# A nanobody on the helical surface of TnpV

The surface in question on the Enterococcus TnpV protein is almost entirely helical. It mixes acidic side chains, mostly glutamates, with leucines, glutamines and a tyrosine.

Target sequence: MNSQSIQLSNQKKYDQPLQDYGVIAKEYLKEKYLIQYTTLLTEGTLMEYLHELQTEAINQEMLLEEEMLQERSYPKTENPLVIEAHLKVIQSLAREQVITDLQIQIDNL

Starting nanobody (VHH): EVQLVESGGGLVQPGGSLRLSCAASGFTFSMYAMSWVRQAPGKGLEWVAVIKQDGSDKDYVDSVKGRFTISRDNAKKSLYLQMNSLRAEDTAVYYCARVFSPRYYRGRLGAFVRGQGTLVTVSS

A model of the two together, with the target as the first chain:
């Protein structure tokens, strides 16, 4: 007998709190698609899905920041405050795009 | 933990056919759009085809339209690519990929979970 599925192990694996992108995804799904949200919750797959989205969004942001850094030249200065401001702009642009992409992913459910 | 395992590649003559398969595990397969991407030797990744979660919407890069067909079986957690009328230019490693955002699959590269790939060689 395979006991891997006993005790609703899905719930234990994804009991950790959602962070940042996971919270954004949860609130968007709940606000726009309450029936789908409730279905996933009662099937016990909601938190698994949201954690998958959270992890993927973090990876996407990192890669997008790298691409934007290659496309946008560093300021020609050694001033660390100017360089830091440039990096923060790139981070902000990448985050905005990833949030939009999360919403589109959920819309296509 | 997410795993995608491609198979079905091989050596084939121009004009021939192959069917690629991808077995998925470790994620909720039916909740994600899926795609095939390919990489020719020494080249970058190229988006080949994408299929919506329920199989209802499909799109292809222009160079394979009419020759390739993407499909999926959610019950078997499997993705497929039927390749007909193969050309030398189709020679590449083909990867099964999970799509994070449908916007990215429409002609843009994005980060994606993909398998090890399966080699397709089209040679006379």
């Amino acid at each position: 007998m395979n006991s891997q599925s006993i005790q609703l192990s899905n719930q234990k694996k994804y009991d950790q709190p959602l962070q940042d992108y996971g919270v954004i995804a949860k609130e968007y799904l709940k606000e726009k698609y309450l029936i789908q949200y409730t279905t996933l919750l009662t099937e016990g797959t909601l938190m698994e899905y949201l954690h998958e989205l959270q992890t993927e969004a973090i990876n996407q942001e990192m890669l997008l920041e790298e691409e934007m850094l290659q496309e946008r030249s560093y300021p020609k200065t050694e001033n660390p405050l100017v360089i830091e401001a440039h990096l923060k702009v790139i981070q902000s642009l990448a985050r905005e795009q990833v949030i939009t992409d999360l919403q589109i992913q959920i819309d296509n459910l | 933990e997410v795993q995608l395992v491609e198979s079905g590649g091989g050596l084939v003559q121009p004009g021939g056919s192959l069917r690629l398969s991808c077995a998925a595990s470790g994620f909720t397969f039916s909740m994600y759009a899926m795609s095939w991407v390919r990489q020719a030797p020494g080249k970058g990744l190229e988006w080949v085809a994408v299929i919506k979660q329920d199989g209802s919407d499909k799109d292809y890069v222009d160079s394979v339209k009419g020759r390739f067909t993407i499909s999926r079986d959610n019950a078997k957690k499997s993705l497929y690519l039927q390749m007909n009328s193969l050309r030398a230019e189709d020679t590449a490693v083909y990867y099964c990929a999970r799509v994070f955002s449908p916007r990215y699959y429409r002609g843009r590269l994005g980060a994606f979970v993909r398998g090890q790939g399966t080699l397709v060689t089209v040679s006379s």

All structures and outcomes here come from computation, not measurement. Numbering runs sequentially along each chain rather than by an antibody scheme. Swaps are always in the binder, and each candidate is compared with its parent, the best design so far.

## The binding loops and the helical face

Candidate 1. Does M31->Y with Q53->Y improve, impair or maintain binding?

Result: It likely impairs predicted binding. The swaps put aromatic rings into CDR1 and CDR2, but neither parent nor candidate has a reliable pose, so contacts cannot explain the drop. The start remains the parent.

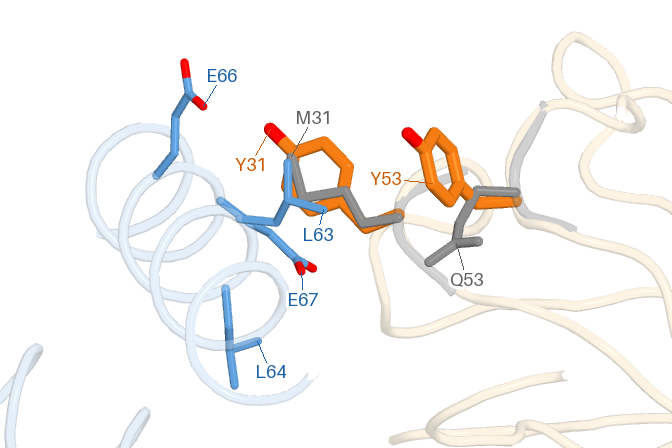
M31->Y and Q53->Y near target L63, L64, E66 and E67, with the old binder laid onto the new pose (old side chains gray, new orange, target blue). In every panel, a dashed line is a polar contact in that particular model; a bond that most other predictions lack is treated as absent in the text.

Candidate 2. Would a variant with Y32->H and R103->A bind better or worse than the parent?

Result: Far better, by prediction, and it becomes the parent. A defined pose appears, with binder H32 in CDR1 lying against target Y49 and hydrogen bonding to target E52 and E56. Histidine's ring nitrogens suit such acidic partners. Binder A103 makes no lasting contact, but removing the arginine may also matter.

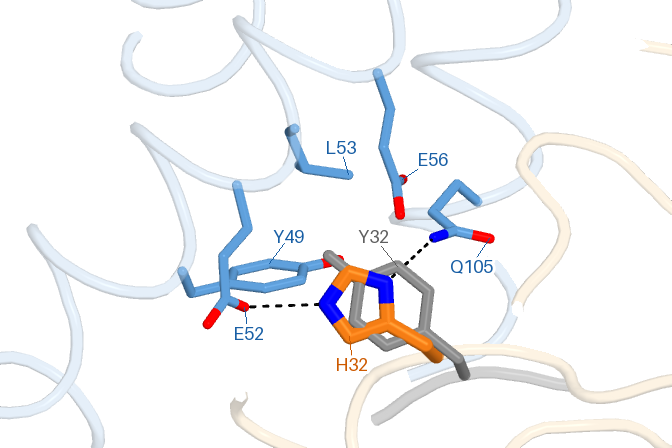
Y32->H among target Y49, E52, L53, E56 and Q105.

## CDR3 and the neighbouring loops

Candidate 3. Following F27->Y and F100->Y, how does the binder compare with the parent?

Result: It is predicted to bind far worse. In the parent, F27 grazes target E48 and E52, while F100 nestles among target E56, A57, Q60, V98, D101 and L102. The candidate has no dependable pose. Burying a hydroxyl in that partly greasy site may be costly, though neither swap is tested alone.

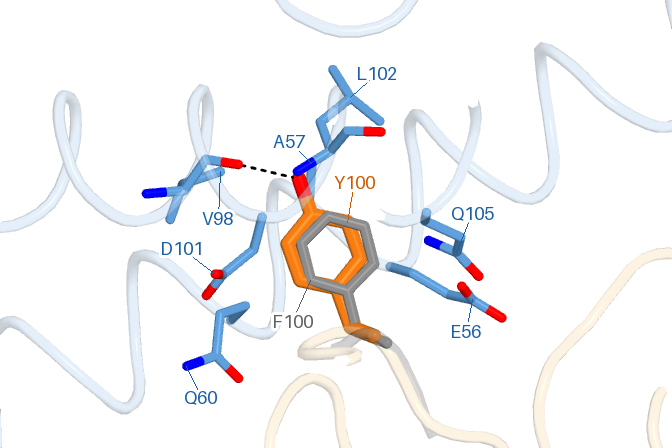
F100->Y beside target E56, Q60, V98, D101 and L102.

Candidate 4. In what direction, if any, would F100->R with G110->I move binding?

Result: Sharply downward in the model, leaving the pose uncertain. Despite the nearby acids, arginine may be a poor substitute for a ring against target V98 and L102. Isoleucine also adds bulk where binder G110 only brushes target Q60 and L63.

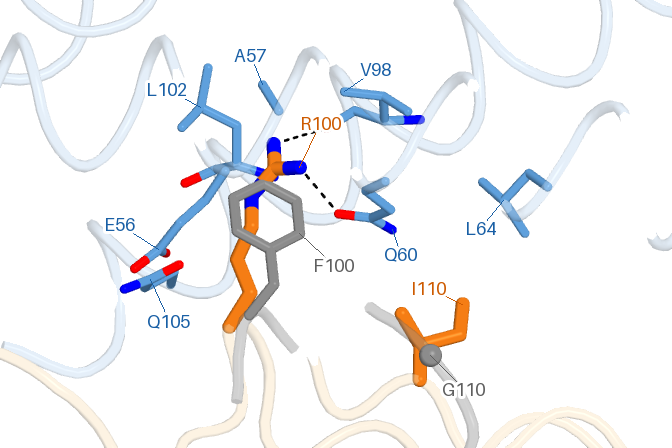
F100->R and G110->I near target E56, Q60, L64, V98 and L102.

Candidate 5. How would you describe the impact of T28->I with F112->G?

Result: Negative, the prediction suggests. Binder T28 hydrogen bonds to target E52 through both backbone and side chain; isoleucine, lacking a hydroxyl, keeps only the backbone bond. Binder H32 also leaves target Y49, and binder Q53 loses its bond to target Q105. Position 112 has no stable contact either way.

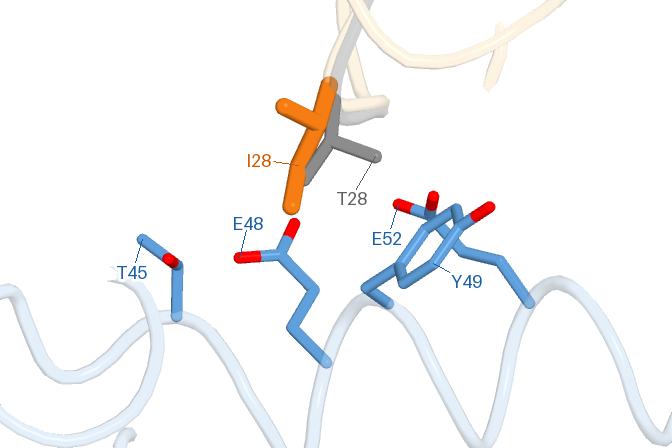
T28->I beside target T45, E48, Y49 and E52.

Candidate 6. Does K52->L with V113->W improve, impair or maintain binding?

Result: It is expected to impair binding severely. In the parent, K52 of CDR2 rests on target N108, and V113 has no regular partner. No reliable pose remains, so the lost lysine and the added bulk are both possible causes.

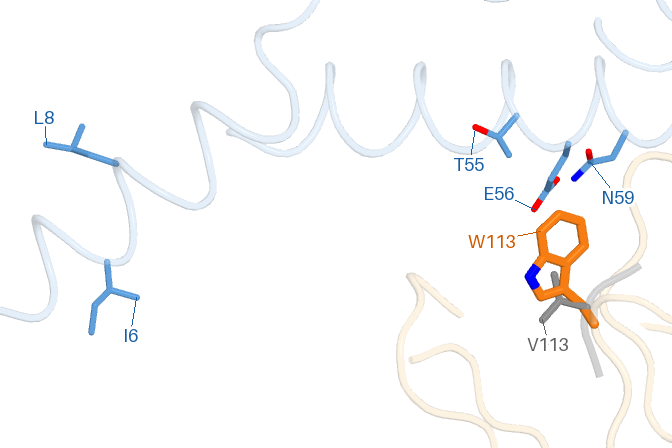
V113->W near target I6, L8, T55, E56 and N59.

Candidate 7. Would a variant with F100->R and Y104->H bind better or worse?

Result: Far worse; predicted binding drops and the pose becomes uncertain. The parent's Y104 has no persistent contact, whereas its F100 is well surrounded. Together with candidate 4, this points toward the lost phenyl ring without isolating it.

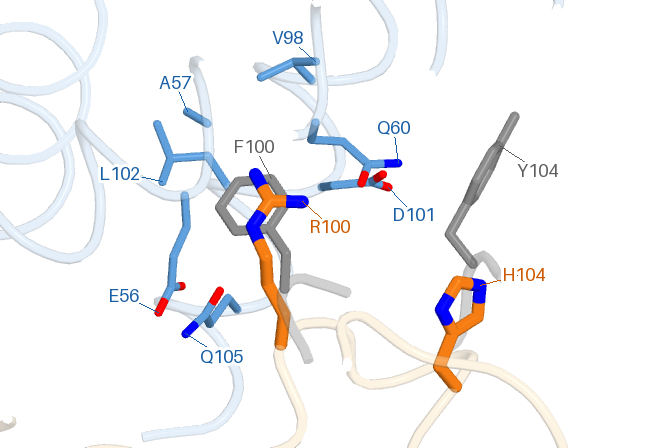
F100->R and Y104->H with target E56, Q60, V98, D101 and L102.

## Position 32 and the CDR3 flank

Candidate 8. Following H32->W and V113->I, how does the binder compare with the parent?

Result: It binds better in the model and becomes the parent. Binder W32 keeps a hydrogen bond to target E52 and spreads across target Y49, E52, L53, E56 and Q105. The broader ring plausibly outweighs the loss of histidine's bond to target E56 and of binder Q53's bonds to target Q105. Binder I113 just reaches target E56 and may contribute.

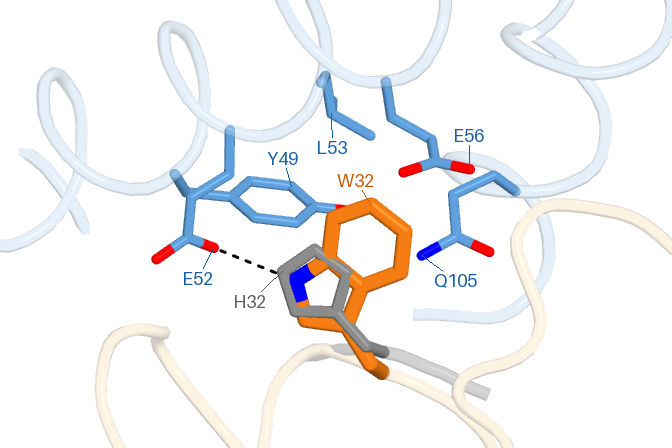
H32->W among target Y49, E52, L53, E56 and Q105.

Candidate 9. In what direction, if any, would R106->E with R108->P move binding?

Result: Predicted binding stays about level, and the parent is kept. Binder R108 gives up a salt bridge to target E67, a hydrogen bond to Q60 and packing on L64; binder A111 also loses its bond to target Q60. New packing by binder Y104, L109 and F112 may compensate. Position 106 stays unengaged.

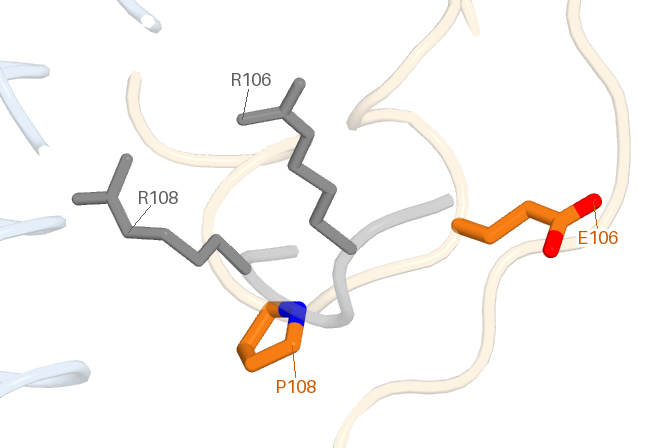
R108->P and R106->E, with the old binder laid onto the new pose.

Candidate 10. How would you describe the impact of T28->H with R108->W?

Result: Strongly negative, as computed. Binder H28 keeps the bonds to target E52 and adds contact with T45, but W108 loses the arginine's hold on target Q60, L64 and E67. Unlike in candidate 9, no new CDR3 packing appears, which may explain part of the difference.

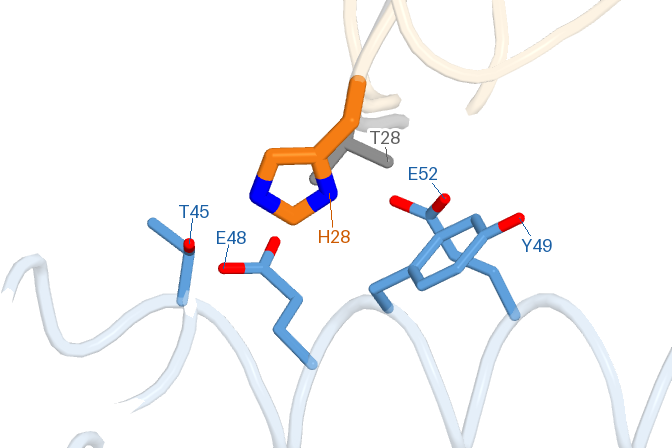
T28->H beside target T45, E48, Y49 and E52.

Candidate 11. Does R98->Y with F112->I improve, impair or maintain binding?

Result: It likely impairs modelled binding greatly, and no clear pose survives. The parent's R98 forms a salt bridge with target E56, which neutral tyrosine cannot reproduce. Its F112 only skims target Q60, making the lost charge the likelier cause.

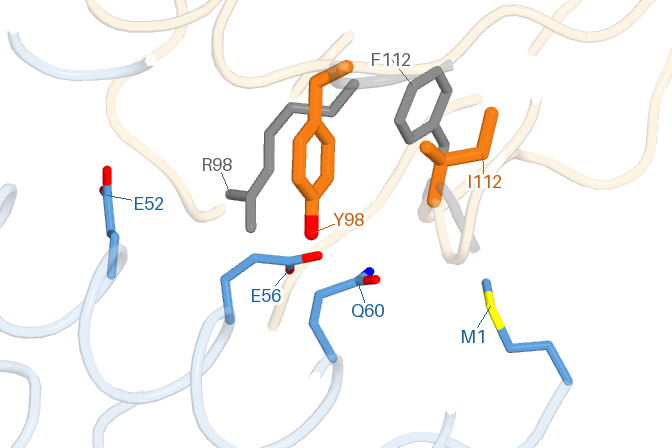
R98->Y and F112->I laid onto the parent's pose, near target M1, E52, E56 and Q60.

## CDR1 beside target Y49 and E52

Candidate 12. Would a variant with T28->N and I113->H bind better or worse?

Result: Worse, by prediction. Binder N28 keeps the backbone bond to target E52 but loses threonine's side-chain bond and its contact with target E48. A new hydrogen bond from binder H113 to target E56 apparently does not make up for this.

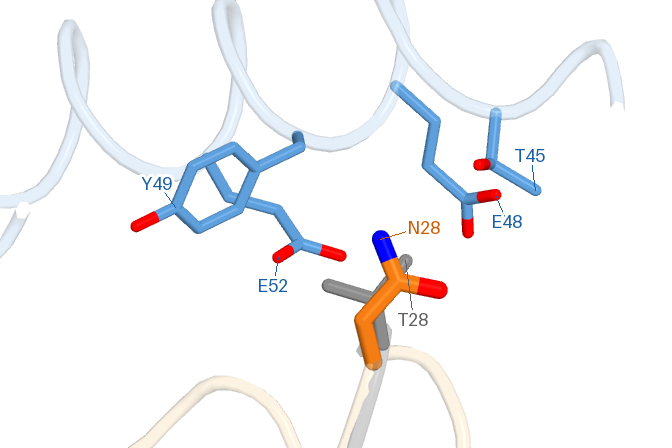
T28->N beside target T45, E48, Y49 and E52.

Candidate 13. Following T28->H and M31->I, how does the binder compare with the parent?

Result: It is expected to bind much worse. Binder H28 now touches only target T45, abandoning E48 and E52. Binder M31 spans target L40, Y49 and L109, whereas the shorter, branched isoleucine misses L40. New contacts from binder R98 and F100 seem insufficient to offset this.

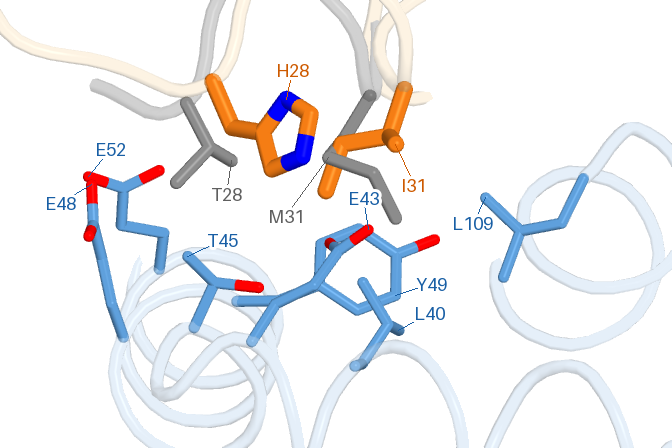
M31->I and T28->H near target L40, T45, Y49, E52 and L109.

Candidate 14. In what direction, if any, would T28->I with W32->Y move binding?

Result: Steeply downward, the model predicts. Binder I28 retains only a contact with target T45, and Y32 only one with target Y49. Both positions lose their hydrogen bonding to target E52, probably loosening CDR1 despite new polar contacts from CDR3.

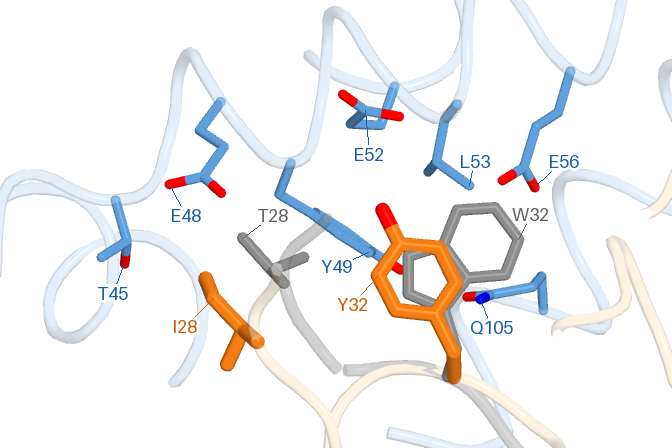
W32->Y and T28->I near target T45, Y49, E52, L53 and Q105.

Candidate 15. How would you describe the impact of W32->Y with Q53->Y?

Result: Very negative in the prediction, with no trustworthy pose. The parent's Q53 lightly touches target Q105, N108 and L109, while its W32 packs broadly. Shrinking that ring is a plausible cause, though tyrosine at 53 also appears in the lower-ranked candidate 1.

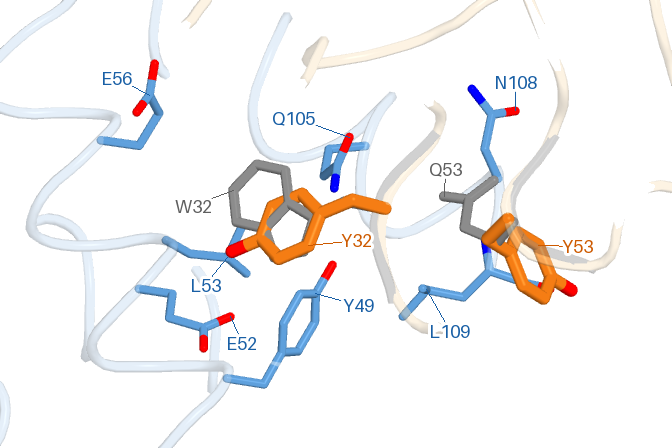
W32->Y and Q53->Y laid onto the parent's pose, near target Y49, E52, Q105 and N108.

Candidate 16. Does M31->I with R106->Q improve, impair or maintain binding?

Result: It is predicted to impair binding heavily. Binder I31 reaches target L40 and Y49 but now misses L109, and binder T28 shifts its hydrogen bonds from target E52 to E48. Position 106 has no lasting contact either way, suggesting that methionine's flexible reach matters.

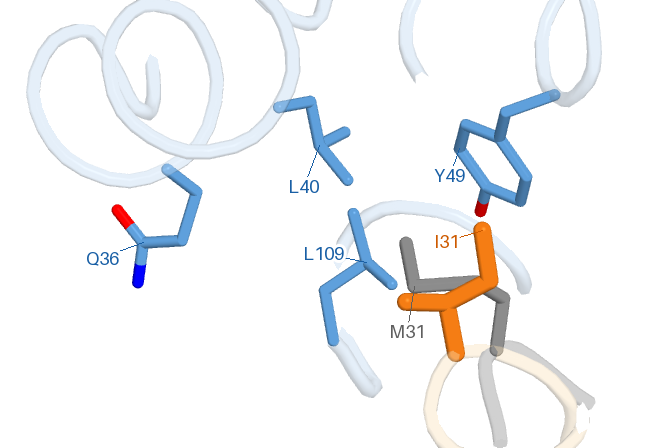
M31->I among target Q36, L40, Y49 and L109.

## The CDR1 and CDR3 patches

Candidate 17. Would a variant with S30->R and S101->P bind better or worse?

Result: Better; predicted binding improves, and this becomes the parent. Where binder S30 has no regular partner, the longer R30 forms a salt bridge with target E43 and a hydrogen bond to T45. Binder P101 loses serine's hydrogen bond to target D101 but still rests against it, perhaps stiffening CDR3. Either swap could supply the gain.

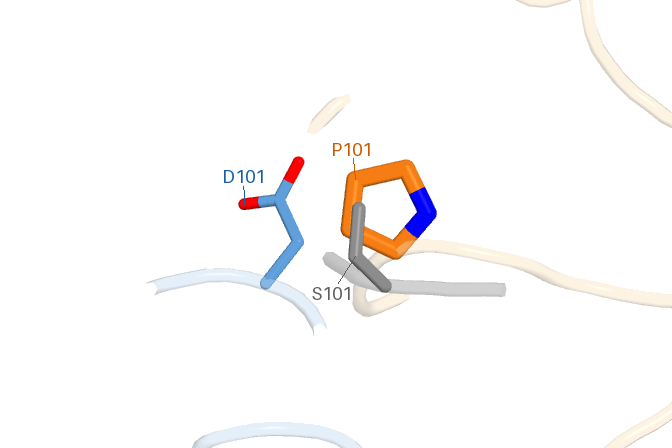
S101->P beside target D101.

Candidate 18. Following T28->Y and P102->F, how does the binder compare with the parent?

Result: It binds far worse in the model. Binder Y28 loses contact with target E48 and the side-chain bond to E52, while binder F27 leaves target E52 and binder R30 loses its bond to target T45. The ring may displace CDR1. Binder F102 trades target I104 for L64, Q97 and D101, so both loops change.

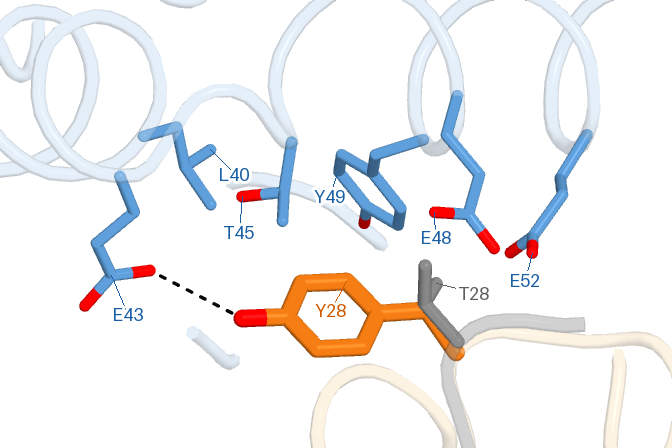
T28->Y near target E43, T45, E48, Y49 and E52.

Candidate 19. In what direction, if any, would M31->Y with W32->Y move binding?

Result: Far downward, as predicted. Binder Y31 adds hydrogen bonds to target E43, T45 and Q105, but Y32 keeps only the packing on target Y49 and the bond to E52. Binder F27 and T28 also lose contacts. Extra polar bonds seem a poor trade for tryptophan's broad fit.

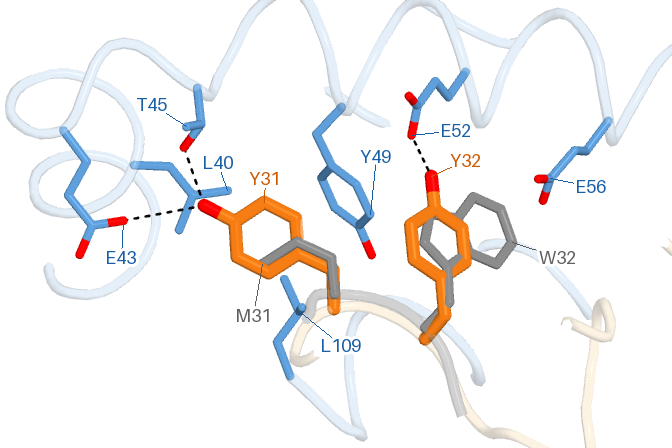
M31->Y and W32->Y near target L40, E43, T45, Y49 and E52.

## The whole interface

Candidate 17 ranks best overall, with a confident modelled interface and far better predicted binding than the start. It carries S30->R, Y32->W, S101->P, R103->A and V113->I.

Final sequence: EVQLVESGGGLVQPGGSLRLSCAASGFTFRMWAMSWVRQAPGKGLEWVAVIKQDGSDKDYVDSVKGRFTISRDNAKKSLYLQMNSLRAEDTAVYYCARVFPPAYYRGRLGAFIRGQGTLVTVSS

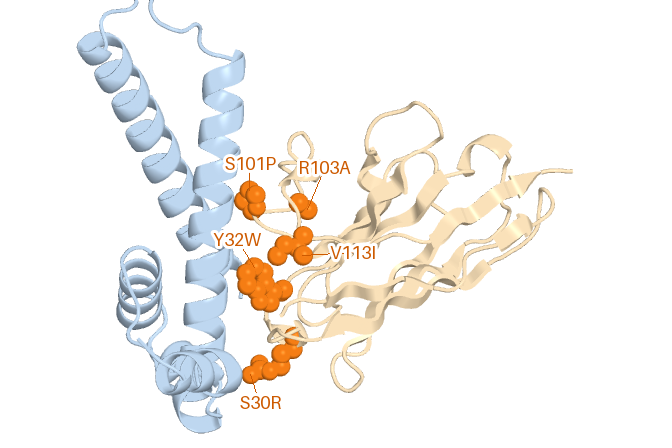
The final complex, with the target pale blue, the binder pale orange and side chains that differ from the start as orange spheres.

Because swaps come in pairs, preferences at single positions are inferences. In CDR1, the predictions favor a small hydroxyl-bearing T28 for target E52, a positive R30 for target E43, a flexible hydrophobic M31 across target L40, Y49 and L109, and a broad W32 over target Y49 and L53.

In CDR3, they favor a positive R98 against target E56, a nonpolar aromatic F100 beside target L102, and compact prolines at 101 and 102 against target D101 and I104. Binder R108 pairs with target E67, though other packing may replace it.

The predictions weigh against bulkier residues at binder position 28, isoleucine or tyrosine at 31, tyrosine at 32, loss of charge at 98, and a hydroxyl or charge at 100.